Q: What is the target, and where does the antibody sit on it?

A: It is a B5 domain-containing protein from Bacteroidota, possibly just one domain of it. The site is mostly helical, with hydrophobic residues flanked by charged ones. All structures and binding outcomes here are computed, and none has been tested experimentally.

Q: Here is the target sequence: MVEVFKTNVNRREHAHMFLTQMHRIYADYKANFDLEDCDRILRVECISGTVNPSTVINLLKKSGFEGEVLTDDVIIPKYRPDQCQHLSSPFAI

And the starting antibody Fv: VH: EVQLVQSGAEVKKPGSSVKVSCKASGGSFSSKAFSWVRQAPGQGLEWMGVIVIVFDYTNYAQKFQGRVTITADESTSTAYMELSSLRSEDTAVYYCARNINPLAAGGPFDYWGQGTLVTVSS VL: NFMLTQPHSVSESPGKTVTISCTRSSGKIDDNSVQWYQQRPGSAPTTVIYDKNKRPSGVPDRFSGSIDSSSNSASLTISGLKTEDEADYYCQSYDDRTLNGVFGGGTKLTVL

How are residues identified?

A: HC and LC mark the antibody's heavy and light chains, each numbered sequentially. Every round is compared with the reference, the best design so far.

Q: Round one changes HC Val54, which rests against target Lys62, to Trp. Would I regret ordering it?

A: Probably; predicted binding gets far worse. No reliable pose emerges, so crowding by the large indole is only a guess.

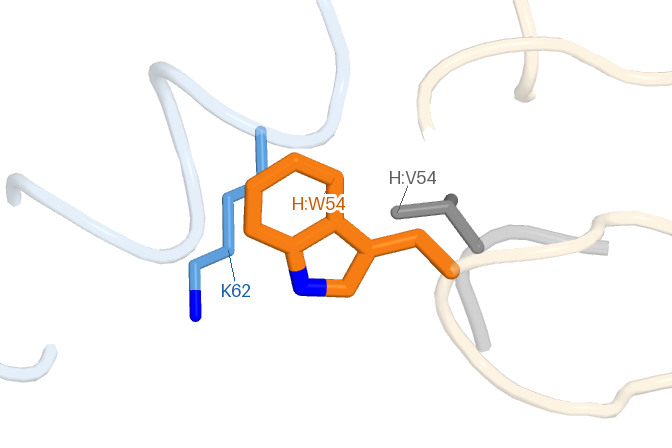
HC Val54 to Trp beside target Lys62, with the old side chain gray, the new one orange and target residues blue. Each close-up shows one of several predicted models, with close polar atoms joined by dashes; the text counts only contacts that most of the models share.

Q: Round two is LC Ser33 to His. The serine hydrogen-bonds to target Glu13, including through backbone. Tighter or looser than the reference?

A: Looser, by prediction. The histidine cannot be placed with confidence, but its ring may not fit where the small serine makes those bonds.

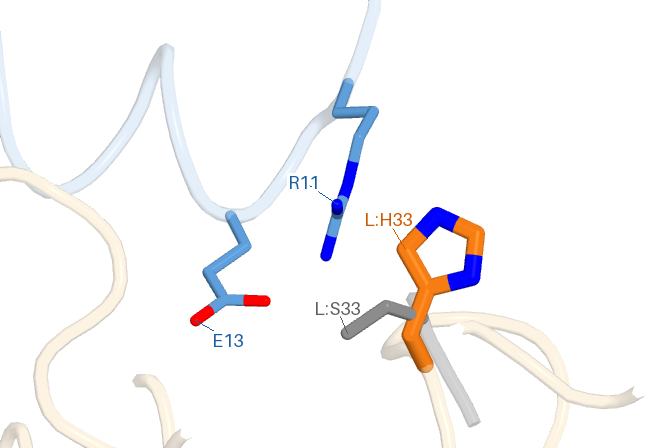
LC Ser33 to His, with target Arg11 and Glu13.

Q: Round three takes LC Tyr94, which lies against target Glu13, to Trp. Gain, loss, or wash?

A: A predicted wash, so Tyr stays. Trp keeps that contact, while HC Asn101 and Ala105 reach target His14 and LC Asn32 meets target Glu13. These extra contacts bring no evident benefit.

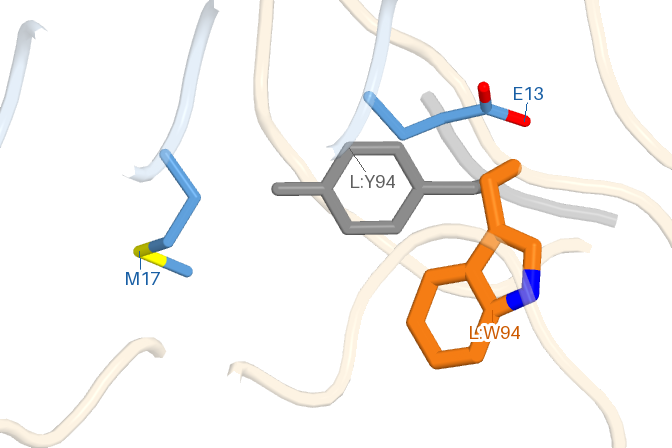
LC Tyr94 to Trp, with target Glu13 and Met17.

Q: Round four pairs HC Ala104 to Ile with LC Ser33 to Leu. The alanine grazes target His14, and the serine bonds to target Glu13. With only these differences, would binding stay the same?

A: No, it is predicted to fall sharply, with no dependable pose. Leucine lacks serine's hydroxyl, a plausible cost, but either substitution could be responsible.

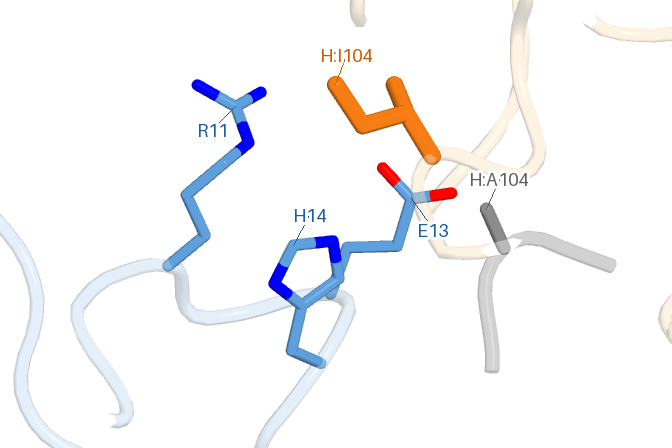
HC Ala104 to Ile, with target Arg11, Glu13 and His14.

Q: In round five, HC Tyr57, lying across target Met17, Gln21 and Arg24, goes to Asp. Is that an order I'd regret?

A: Probably; modelled binding is much worse, and the pose is uncertain. An acid near arginine sounds attractive, but aspartate likely cannot replace the ring's broad packing surface.

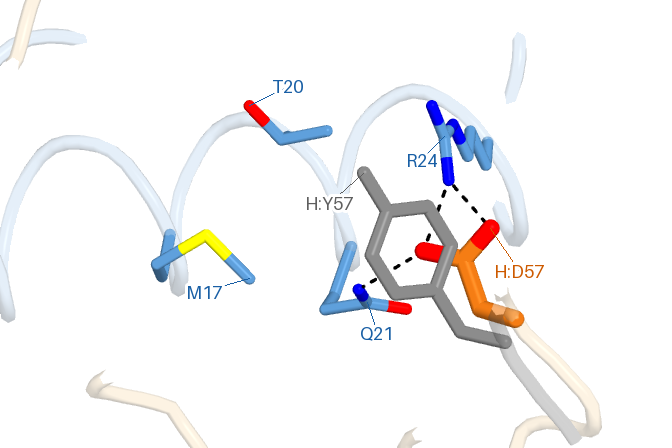
HC Tyr57 to Asp, with target Met17, Thr20, Gln21 and Arg24.

Q: Round six combines HC Val54 to Gln and LC Asp51 to Gln. The valine contacts target Lys62, and the aspartate packs and forms a salt bridge with target Arg11. Tighter or looser?

A: Far looser in the prediction, without a trustworthy pose. Neutral glutamine cannot keep the salt bridge, though that cost cannot be separated from losing the valine.

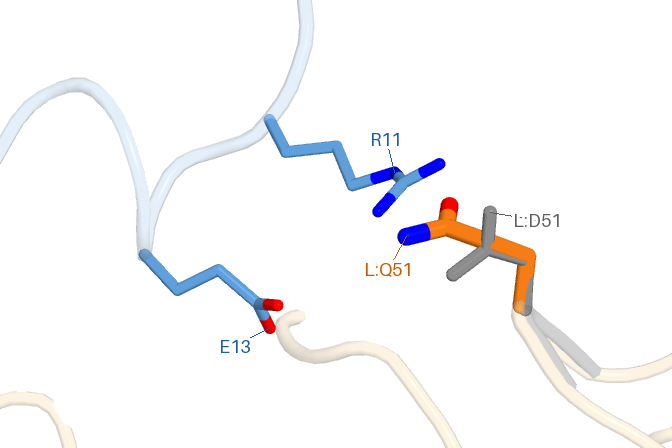
LC Asp51 to Gln, laid onto the earlier design's pose, with target Arg11 and Glu13.

Q: Round seven is HC Pro102 to Leu. The proline only brushes target Lys62 and Ser63. Gain, loss, or wash?

A: A large predicted loss. The new contacts are uncertain, and the old ones seem too slight to explain it. Proline's rigidity may shape the loop that presents neighbouring HC Leu103.

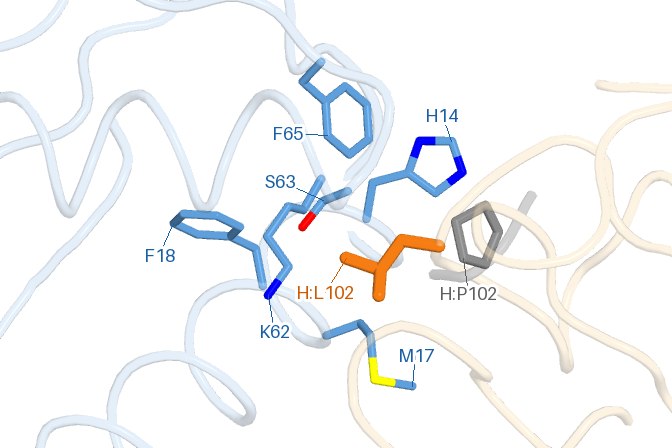
HC Pro102 to Leu, with target His14, Met17, Phe18, Lys62, Ser63 and Phe65.

Q: Round eight makes LC Asp30 to Gly and LC Lys52 to Asp. Neither old residue touches the target consistently. Would binding remain the same?

A: No, it is expected to increase, and both substitutions enter the reference. LC Asp52 forms a salt bridge with target Arg11, which LC Gly30 just grazes. LC Lys54 is no longer close to that arginine in this model, and LC Asp96 packs against target Arg12. Better charge matching is a likely reason, although neither substitution is assessed alone.

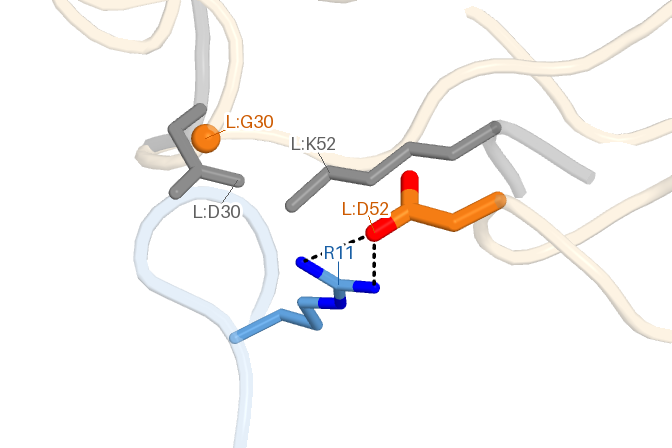
LC Lys52 to Asp and LC Asp30 to Gly, with target Arg11.

Q: Round nine changes HC Asp56, which has a backbone hydrogen bond with target Arg24, to Tyr. Would I regret this one?

A: Not really; computed binding is about the same, and Asp stays. Tyr only skims target Arg24. LC Gly30 gains a backbone hydrogen bond with target Arg11 while LC Leu99 loses target Thr20, so small changes may cancel.

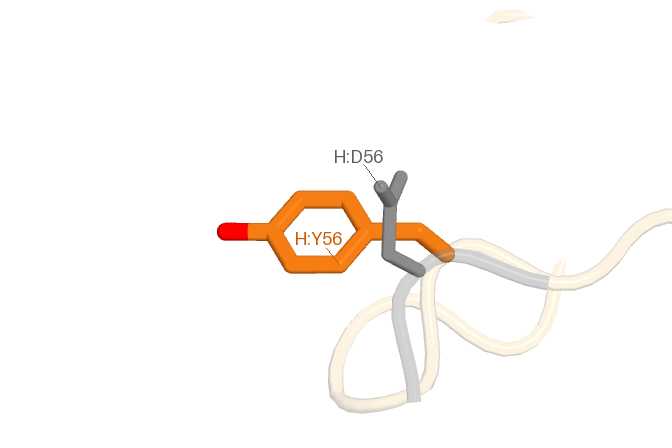
HC Asp56 to Tyr, with no target residue near enough to draw.

Q: Round ten is HC Ala105 to Ile. The alanine hardly reaches target Met17. Is the variant tighter or looser?

A: Much tighter, as modelled, and it becomes the reference. Isoleucine settles against target Met17, probably burying hydrophobic surface that alanine is too short to cover. The gain comes despite HC Tyr57 losing its packing with target Met17 and Thr20, and LC Asp31 with target Arg12.

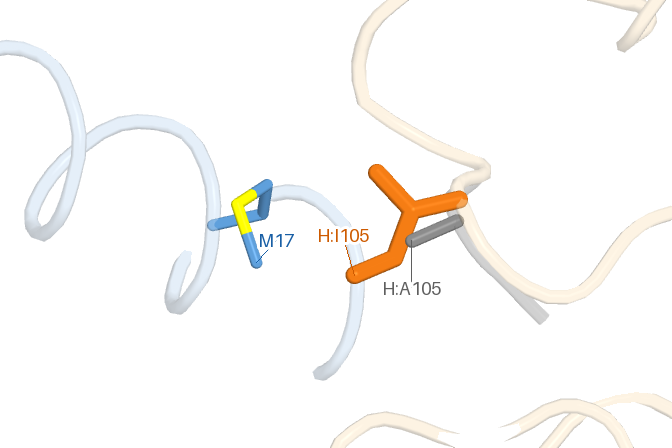
HC Ala105 to Ile, with target Met17.

Q: Round eleven takes LC Asn32, in faint contact with target Arg11 and Glu13, to Tyr. Gain, loss, or wash?

A: A predicted gain, carried into the reference. The ring lies against target Arg12 and Glu13, plausibly using the carbon stretches that even charged side chains offer. Target Arg11 also gains a hydrogen bond from LC Ser33 and packing from LC Asp51, though that aspartate now sits near the like charge of target Glu13.

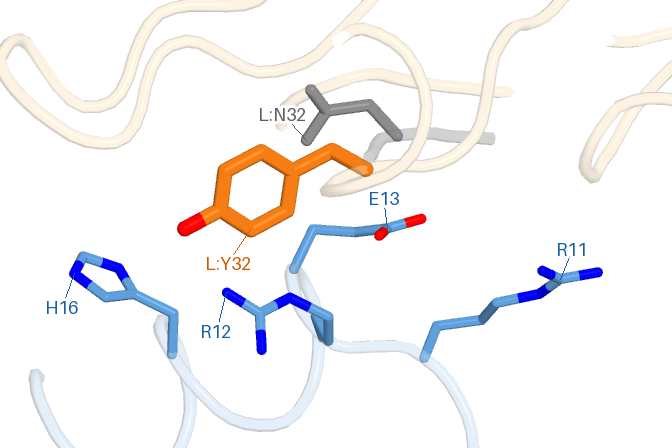
LC Asn32 to Tyr, with target Arg11, Arg12, Glu13 and His16.

Q: Round twelve pairs HC Val54 to Ile with LC Tyr94 to Thr. The valine touches target Lys62. The tyrosine now contacts target Glu13, His16 and Met17, hydrogen-bonding to the histidine. Would binding hold steady?

A: No, it is predicted to drop steeply. Isoleucine keeps the lysine contact, but threonine makes no lasting contact, and the newly gained interactions with target Arg11 disappear. Losing the ring is the likelier cause, consistent with Trp being tolerated there earlier, but the pairing leaves that unproven.

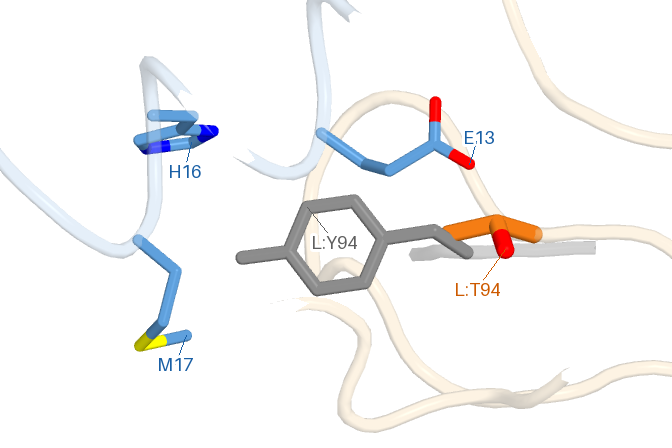
LC Tyr94 to Thr, with target Glu13, His16 and Met17.

Q: Round thirteen is HC Phe55 to Trp. The phenylalanine nestles among target Gln21, Ile25, Leu59, Lys62 and Ser63, with a backbone hydrogen bond to target Arg24. Would I regret ordering it?

A: Probably; predicted binding is far worse. Trp reaches target Phe18 and hydrogen-bonds to target Ser63, but stops packing against that serine and target Lys62. LC Ser33 also loses its bond to target Arg11. The pocket seems to fit the smaller ring better.

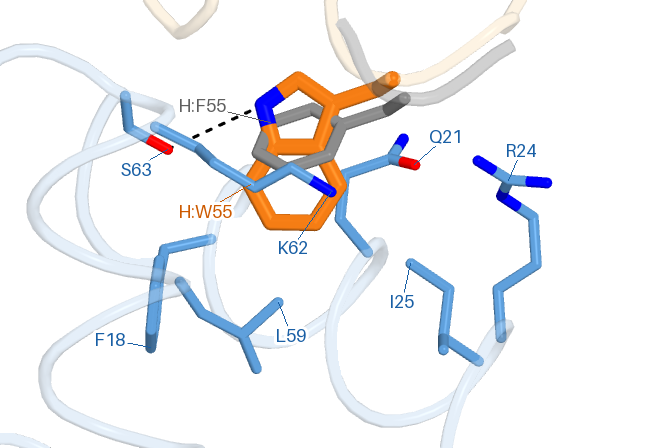
HC Phe55 to Trp, with target Phe18, Gln21, Arg24, Ile25, Leu59, Lys62 and Ser63.

Q: Round fourteen changes HC Leu103, surrounded by target His14, Met17, Phe18, Ser63 and Phe65, to Asp. Tighter or looser?

A: Far looser, by prediction. All that packing gives way to a hydrogen bond with target His14. Taking a charge out of water and into this largely hydrophobic patch is probably costly too.

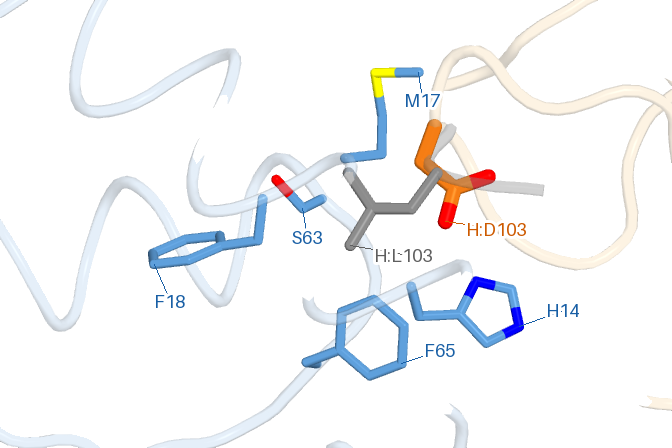
HC Leu103 to Asp, with target His14, Met17, Phe18, Ser63 and Phe65.

Q: Round fifteen is LC Ser33 to Arg. The serine now hydrogen-bonds to both target Arg11 and Glu13. Gain, loss, or wash?

A: A large computed loss. Arginine gives up those bonds and presses its positive charge against target Arg11. New backbone hydrogen bonds from HC Ile105 and Gly106 to target Glu13 apparently cannot compensate. Together with the His and Leu variants, this suggests the position needs something small and polar.

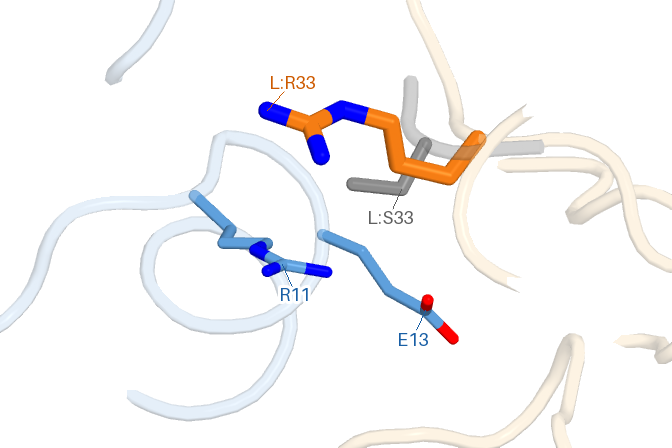
LC Ser33 to Arg, with target Arg11 and Glu13.

Q: Which design ranks best overall?

A: The round eleven variant, carrying HC Ala105 to Ile, LC Asp30 to Gly, LC Asn32 to Tyr and LC Lys52 to Asp. It is predicted to bind far better than the start, with a confidently modelled interface.

Its sequence is: VH: EVQLVQSGAEVKKPGSSVKVSCKASGGSFSSKAFSWVRQAPGQGLEWMGVIVIVFDYTNYAQKFQGRVTITADESTSTAYMELSSLRSEDTAVYYCARNINPLAIGGPFDYWGQGTLVTVSS VL: NFMLTQPHSVSESPGKTVTISCTRSSGKIGDYSVQWYQQRPGSAPTTVIYDDNKRPSGVPDRFSGSIDSSSNSASLTISGLKTEDEADYYCQSYDDRTLNGVFGGGTKLTVL

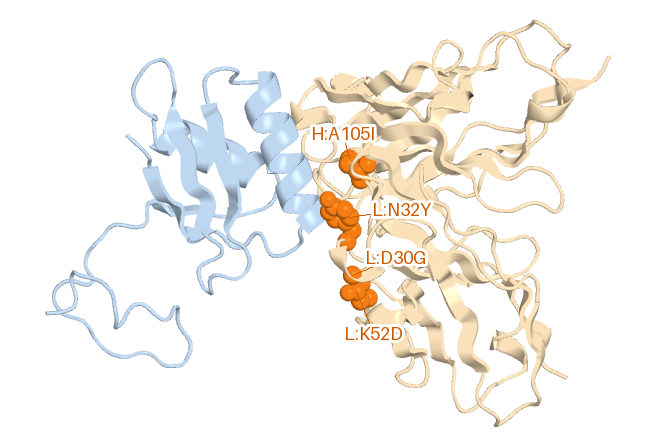
The whole final complex, with the target pale blue, the binder pale orange and side chains that differ from the start as orange spheres.

Q: What does this target want from a binder?

A: The predictions favor well-fitted hydrophobic side chains on the heavy chain: HC Phe55 against target Ile25 and Leu59, HC Leu103 against target Phe18 and Phe65, and HC Ile105 on target Met17. They also favor keeping HC Tyr57, Pro102 and Val54.

On the light chain, they favor acids at LC 51 and 52 facing target Arg11, the small LC Ser33 bonding to target Glu13, and aromatic rings at LC 32 and 94. They argue against Trp at HC 54 or 55, acids replacing the packing at HC 57 or 103, and bulk or positive charge at LC 33.